User: What is the target, and where does the binder sit on it?

Target: MDSQTQNNYAPEKNQTLSEAAAEIQQLLKQLEQSNPNATDLEKTAFVNIAIPASTKQRLLSALESGGKEALRELLDNPYVNVGMAIVEGWQNP

Starting minibinder: SRFLRIYNKLMRRIKRVDPSLPESKRRAMAASVAIEVNRAVGAGTEEGVKEMVRNARRIAREQFGLSESIVRRILRVVREIYAEEAAIAAAAQ

This is the structural model for those sequences.
Amino acid sequence: MDSQTQNNYAPEKNQTLSEAAAEIQQLLKQLEQSNPNATDLEKTAFVNIAIPASTKQRLLSALESGGKEALRELLDNPYVNVGMAIVEGWQNP
Amino acid sequence: SRFLRIYNKLMRRIKRVDPSLPESKRRAMAASVAIEVNRAVGAGTEEGVKEMVRNARRIAREQFGLSESIVRRILRVVREIYAEEAAIAAAAQ
Repeated sequence: MDSQTQNNYAPEKNQTLSEAAAEIQQLLKQLEQSNPNATDLEKTAFVNIAIPASTKQRLLSALESGGKEALRELLDNPYVNVGMAIVEGWQNP
Repeated sequence: SRFLRIYNKLMRRIKRVDPSLPESKRRAMAASVAIEVNRAVGAGTEEGVKEMVRNARRIAREQFGLSESIVRRILRVVREIYAEEAAIAAAAQ
């Protein structure tokens, strides 16, 4: 089976990154609606609490072999920088 | 932490108020409301409490579409959690 995809990752890894990006972005959009003046610390706390633990673990496993740039491309403005900062905080606690 | 304690109390007590609310929505609502309760406890003012109640009502009613009767019960829970956490904060001074 050809292992090549849009960015050299297995299809399951790409689906995992896409699903995780969507969940992070959905949480940030929900927070923007409920708490429009949330600080970056509050955004981080919110996502850390509200994200399903399974999503967090699958994302971190998928990122063990790289793929941060693919994740960054899956997040829309204006969520990309805060979303990446949150994920990077998970990798480097 | 105070935020996590407030969030966990909200998760349990909202479940009792509205068991039909899906867990994903309960999690997002509880985290958003926890931000408001935590801010109110930190501020320690009557104005902060009024803002907490106003924002919690808006989140539950407008963003999550809960009925007026359910929202009233959630606001009672919010005030109870505020009082509990304010007492903890005062004892720590």

Reply: The target is a HEAT repeat domain-containing protein from Cyanophyceae, possibly just one domain of it. Its site spans a helical stretch from L27 to S34, a loop from N35 to T39, and a helical face bearing E42, A45, F46, I49 and A50. All structures and outcomes here come from computation, not measurement. Each variant is compared with the parent, the best design so far.

User: What does I35S do to the binder?

Reply: I35, on binder helix 2, packs against target N35, E42 and F46. With serine, predicted affinity falls sharply, and no reliable pose emerges. A small polar side chain probably leaves this patch uncovered.

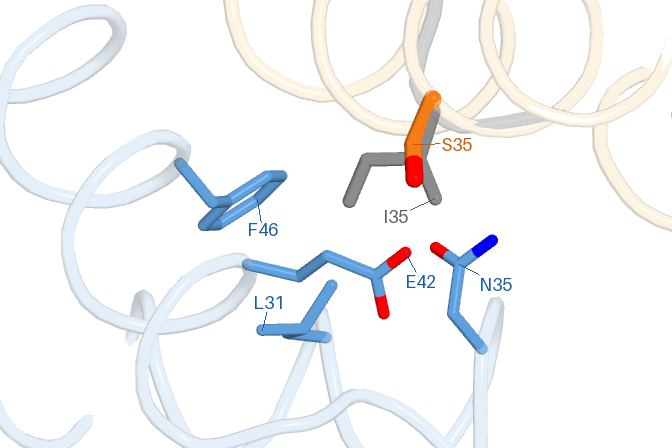
I35S overlaid on the parent's pose near target N35, E42 and F46, with the old side chain gray, the new one orange and target residues blue. Here and below, any dashes link polar atoms that lie close in one sampled model; a bond that most other predictions lack is treated as absent in the text.

User: And I35R, at the same position?

Reply: The predicted effect is strongly negative, and the binder's placement is uncertain. Arginine could in principle pair with target E42, but its long, charged side chain seems a poor substitute for compact hydrophobic packing.

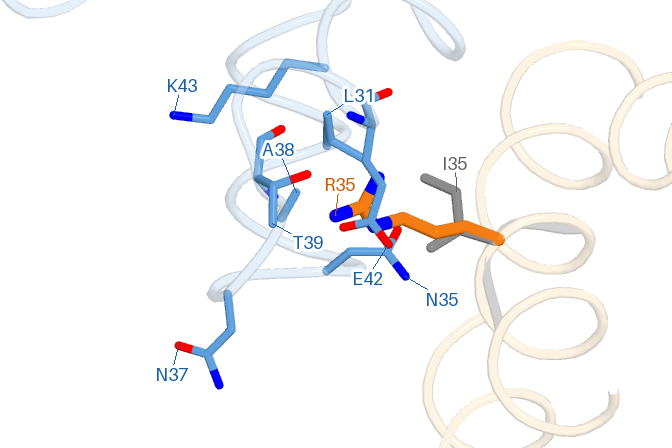
I35R overlaid on the parent's pose near target N35, T39 and E42.

User: What about Q63M, on helix 3?

Reply: Binder Q63 lies against target Q33 and S34 and hydrogen-bonds to the backbone of Q30 and S34. Predicted affinity is about unchanged, so the parent stays. Methionine keeps the packing without the hydrogen bonds, suggesting they add little net benefit.

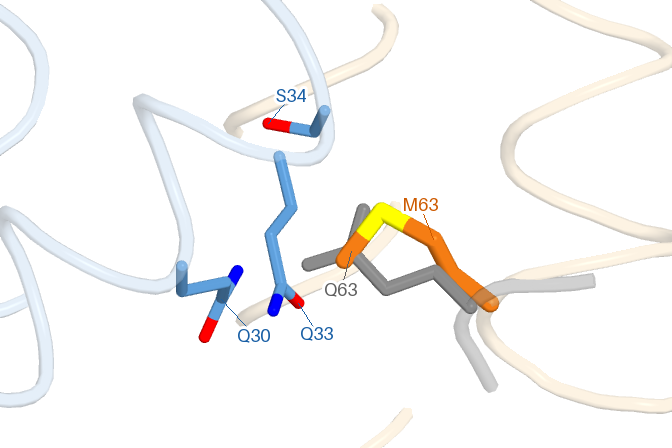
Q63M with target Q30, Q33 and S34.

User: How does F3V fare?

Reply: F3, on binder helix 1, covers target A45 and I49. Valine is predicted to impair binding. It reaches only I49, and binder S32 loses a backbone hydrogen bond to target N35. The larger ring probably helps seat the binder.

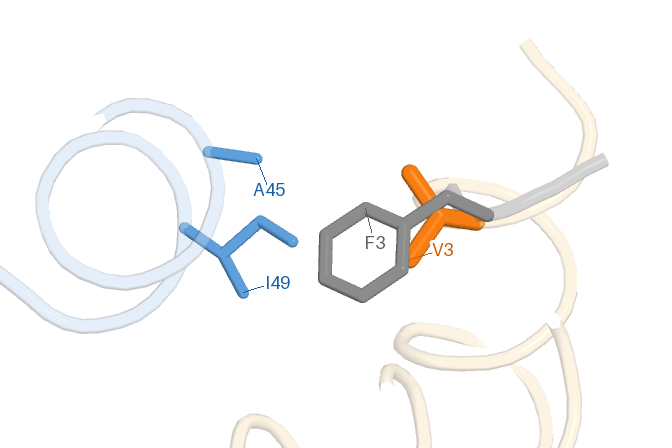
F3V with target A45 and I49.

User: What happens with R27F?

Reply: R27, on binder helix 2, rests on target A50 and hydrogen-bonds to its backbone. Predicted affinity drops steeply, with no dependable pose. A rigid ring may fit poorly where a flexible arginine lies.

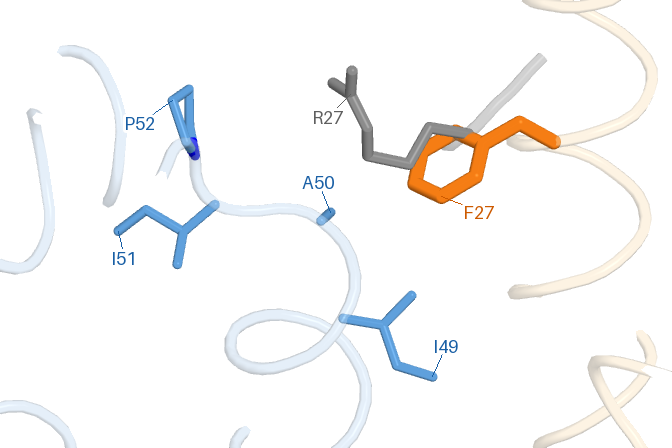
R27F with target I49, A50, I51 and P52.

User: And L4A?

Reply: L4, on binder helix 1, packs against target I49. The substitution is predicted to improve binding, and this variant becomes the parent. Alanine only grazes I49, so the contacts do not explain the gain, though less bulk may let neighbouring side chains settle.

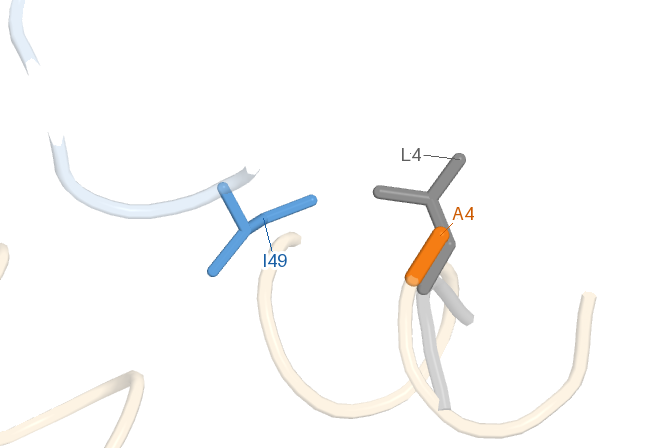
L4A with target I49.

User: What does I35V do?

Reply: Binder I35 still sits against target N35, E42 and F46. The predicted effect is negative, so isoleucine stays. Valine retains only N35, and binder Q63 loses its hydrogen bonds to the target backbone. Being one carbon shorter apparently puts E42 and F46 out of reach.

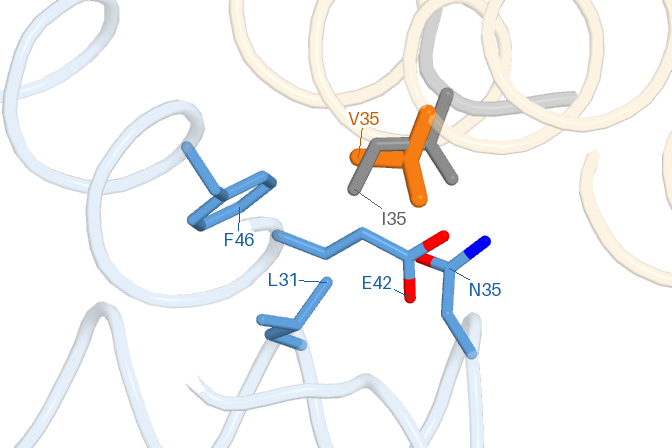
I35V with target L31, N35, E42 and F46.

User: How about R27N?

Reply: In this parent, binder R27 simply packs against target A50. Asparagine is predicted to impair binding severely. Yet it keeps that packing and adds a hydrogen bond to the A50 backbone, so the contacts do not account for the loss.

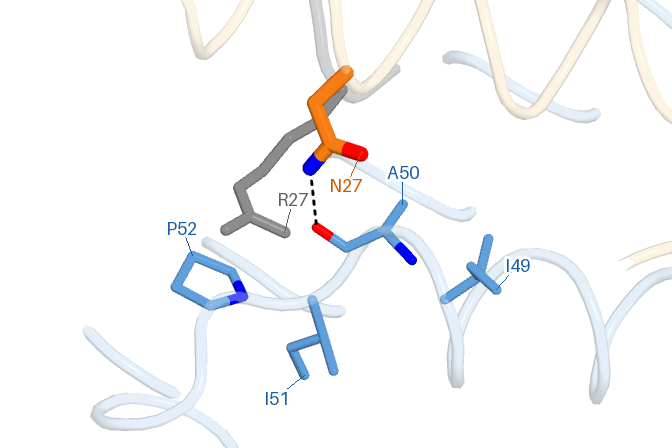
R27N with target I49, A50, I51 and P52.

User: What about Q63L?

Reply: Binder Q63 hydrogen-bonds to the backbone of target Q30 and S34 and rests on Q33 and S34. The predicted effect is neutral, and the parent is kept. Like methionine, leucine preserves only the packing, which seems enough to match glutamine.

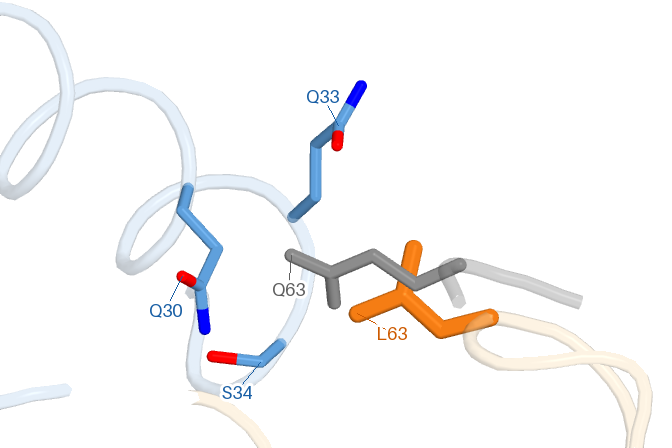
Q63L with target Q30, Q33 and S34.

User: What does A31V+S32H do?

Reply: On binder helix 2, A31 lies against target F46, while S32 hydrogen-bonds to target S34 and, through a backbone bond, N35. Predicted affinity falls a long way, and the pose is unresolved. Both side chains grow, so crowding is plausible, but neither can be blamed individually.

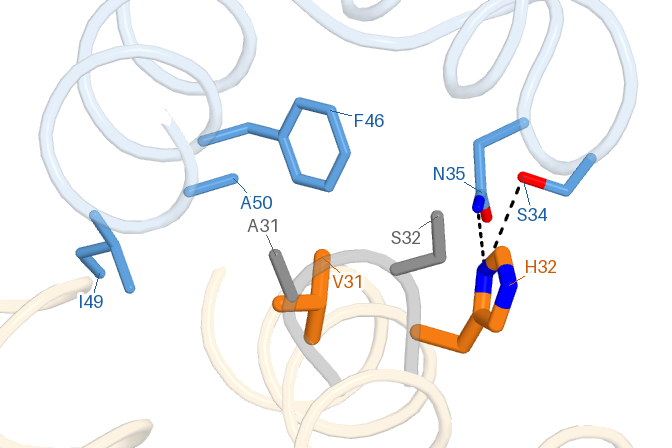
A31V+S32H with target S34, N35 and F46.

User: And E36T?

Reply: E36, on binder helix 2, hydrogen-bonds to target N35. Predicted affinity holds about level, and the substitution is not carried forward. Threonine makes no lasting target contact, so that bond looks dispensable.

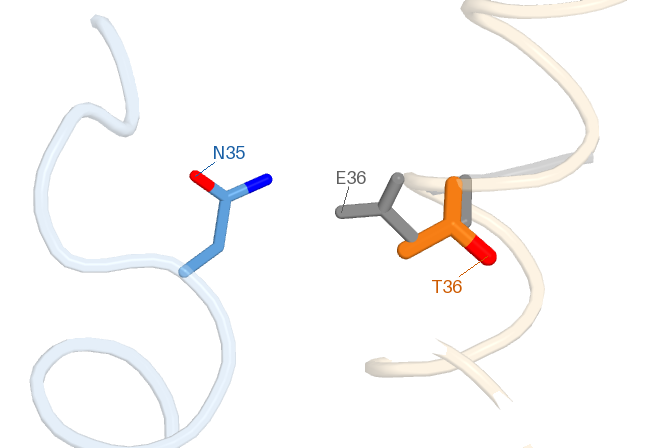
E36T with target N35.

User: How does A31Q+R58S fare?

Reply: Binder A31 meets target F46, and R58, on binder helix 3, hydrogen-bonds to the backbone of target Q33 and S34. The pair has a strongly negative predicted effect and gives no trustworthy pose. Glutamine may crowd F46, or serine may fall short of the backbone; this variant cannot separate the two.

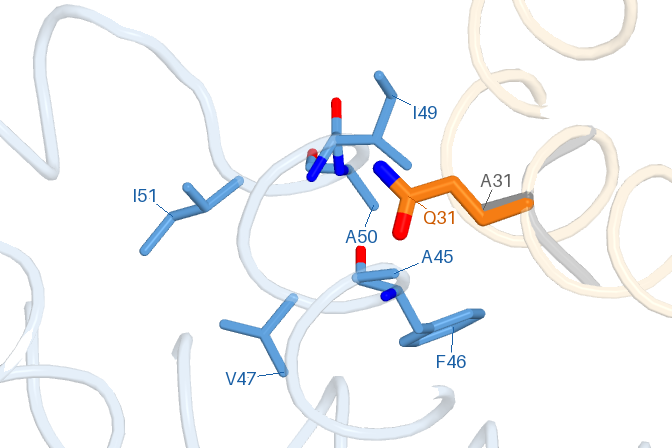
A31Q overlaid on the parent's pose near target F46, I49 and A50.

User: What happens with Q63N?

Reply: Binder Q63 contacts target Q33 and S34, with hydrogen bonds to the Q30 and S34 backbone. Predicted affinity rises, making this the new parent. Asparagine bonds to the Q33 backbone and packs against S34. Binder S32 also gains a hydrogen bond to target N35, while binder I35 loses its contact with that residue. The shorter amide may fit this helix end better.

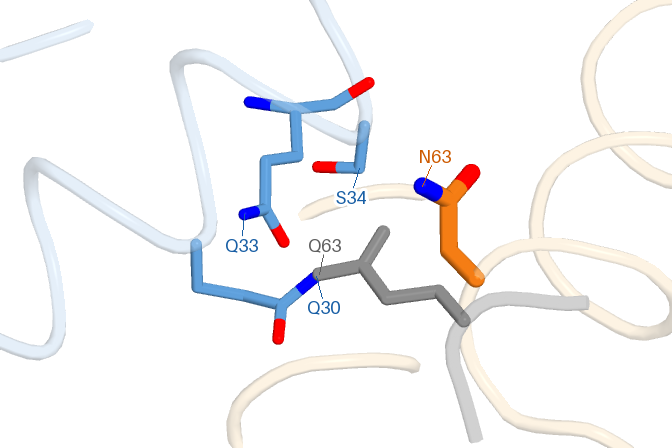
Q63N with target Q30, Q33 and S34.

User: And N63E?

Reply: This replaces the binder asparagine that bonds to target Q33 and touches S34. It is predicted to impair binding greatly, so asparagine stays. Glutamate only packs against Q33. Since methionine and leucine are tolerated without hydrogen bonds, charge is the likelier problem: backbone carbonyls at a helix's C-terminal end tend to repel a carboxylate.

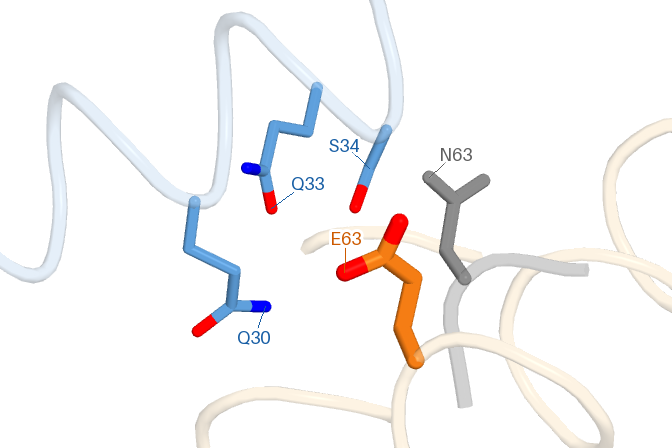
N63E with target Q30, Q33 and S34.

User: What about R27E+R39L?

Reply: Binder R27 now just brushes target A50 and P52. R39, on binder helix 2, forms a salt bridge with target E42 and a hydrogen bond to the N37 backbone. Predicted affinity falls heavily, with no convincing pose. Leucine can make neither interaction, but other replacements of R27 are damaging alone, so either substitution could be responsible.

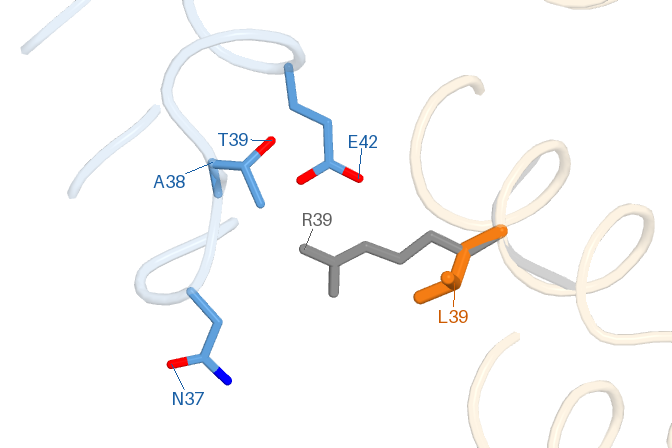
R39L overlaid on the parent's pose near target N37, A38, T39 and E42.

User: How does Y7F+A28L fare?

Reply: Y7, on binder helix 1, packs against target I49, and A28, on helix 2, lightly touches target Q30 and F46. The predicted effect is positive, and both are carried forward. Phenylalanine keeps the I49 contact, while leucine grazes target L27, Q30, F46 and A50. A more hydrophobic face may suit this largely nonpolar patch, though neither substitution can be credited alone.

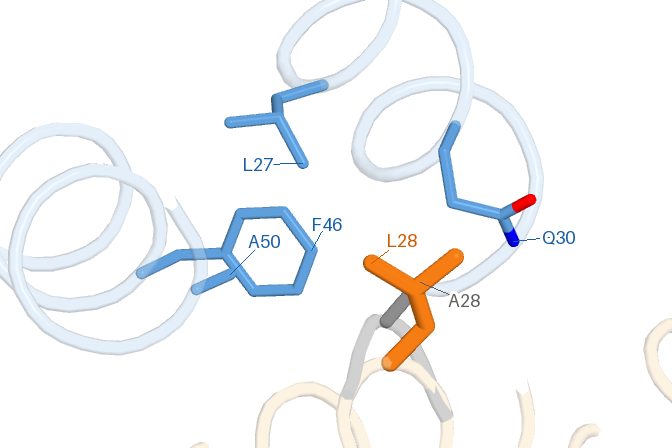
A28L with target L27, Q30, F46 and A50.

User: Which design is best overall?

Reply: It is L4A+Y7F+A28L+Q63N, whose modelled interface is confident and whose predicted binding is far better than the starting design's.

Final sequence: SRFARIFNKLMRRIKRVDPSLPESKRRLMAASVAIEVNRAVGAGTEEGVKEMVRNARRIARENFGLSESIVRRILRVVREIYAEEAAIAAAAQ

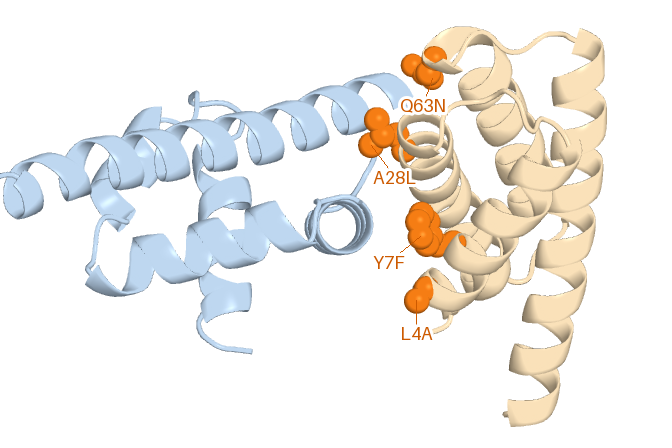
The whole final complex, with the target pale blue, the binder pale orange and the side chains that differ from the start as orange spheres.

User: What does this target want from a binder?

Reply: The predictions favor hydrophobic cover of the target's A45, F46 and I49, supplied by binder F3, F7, A31 and I35. Isoleucine outperforms valine, serine and arginine at binder position 35, and phenylalanine beats valine at 3. Alanine is preferred to leucine at 4, while F7 and L28 are supported only as a pair.

Around the target's Q33, S34 and loop, the modelled interface is more polar. Binder S32, R58 and N63 make hydrogen bonds, I59 packs against target S34, and binder R39 pairs with target E42. The short, neutral amide does best at binder position 63, whereas E36 appears replaceable.

The predictions argue against glutamate at binder position 63 and against replacing binder R27, which rests on target A50. They also favor keeping binder A31 and S32 small and retaining R39 and R58, although that evidence comes only from paired substitutions.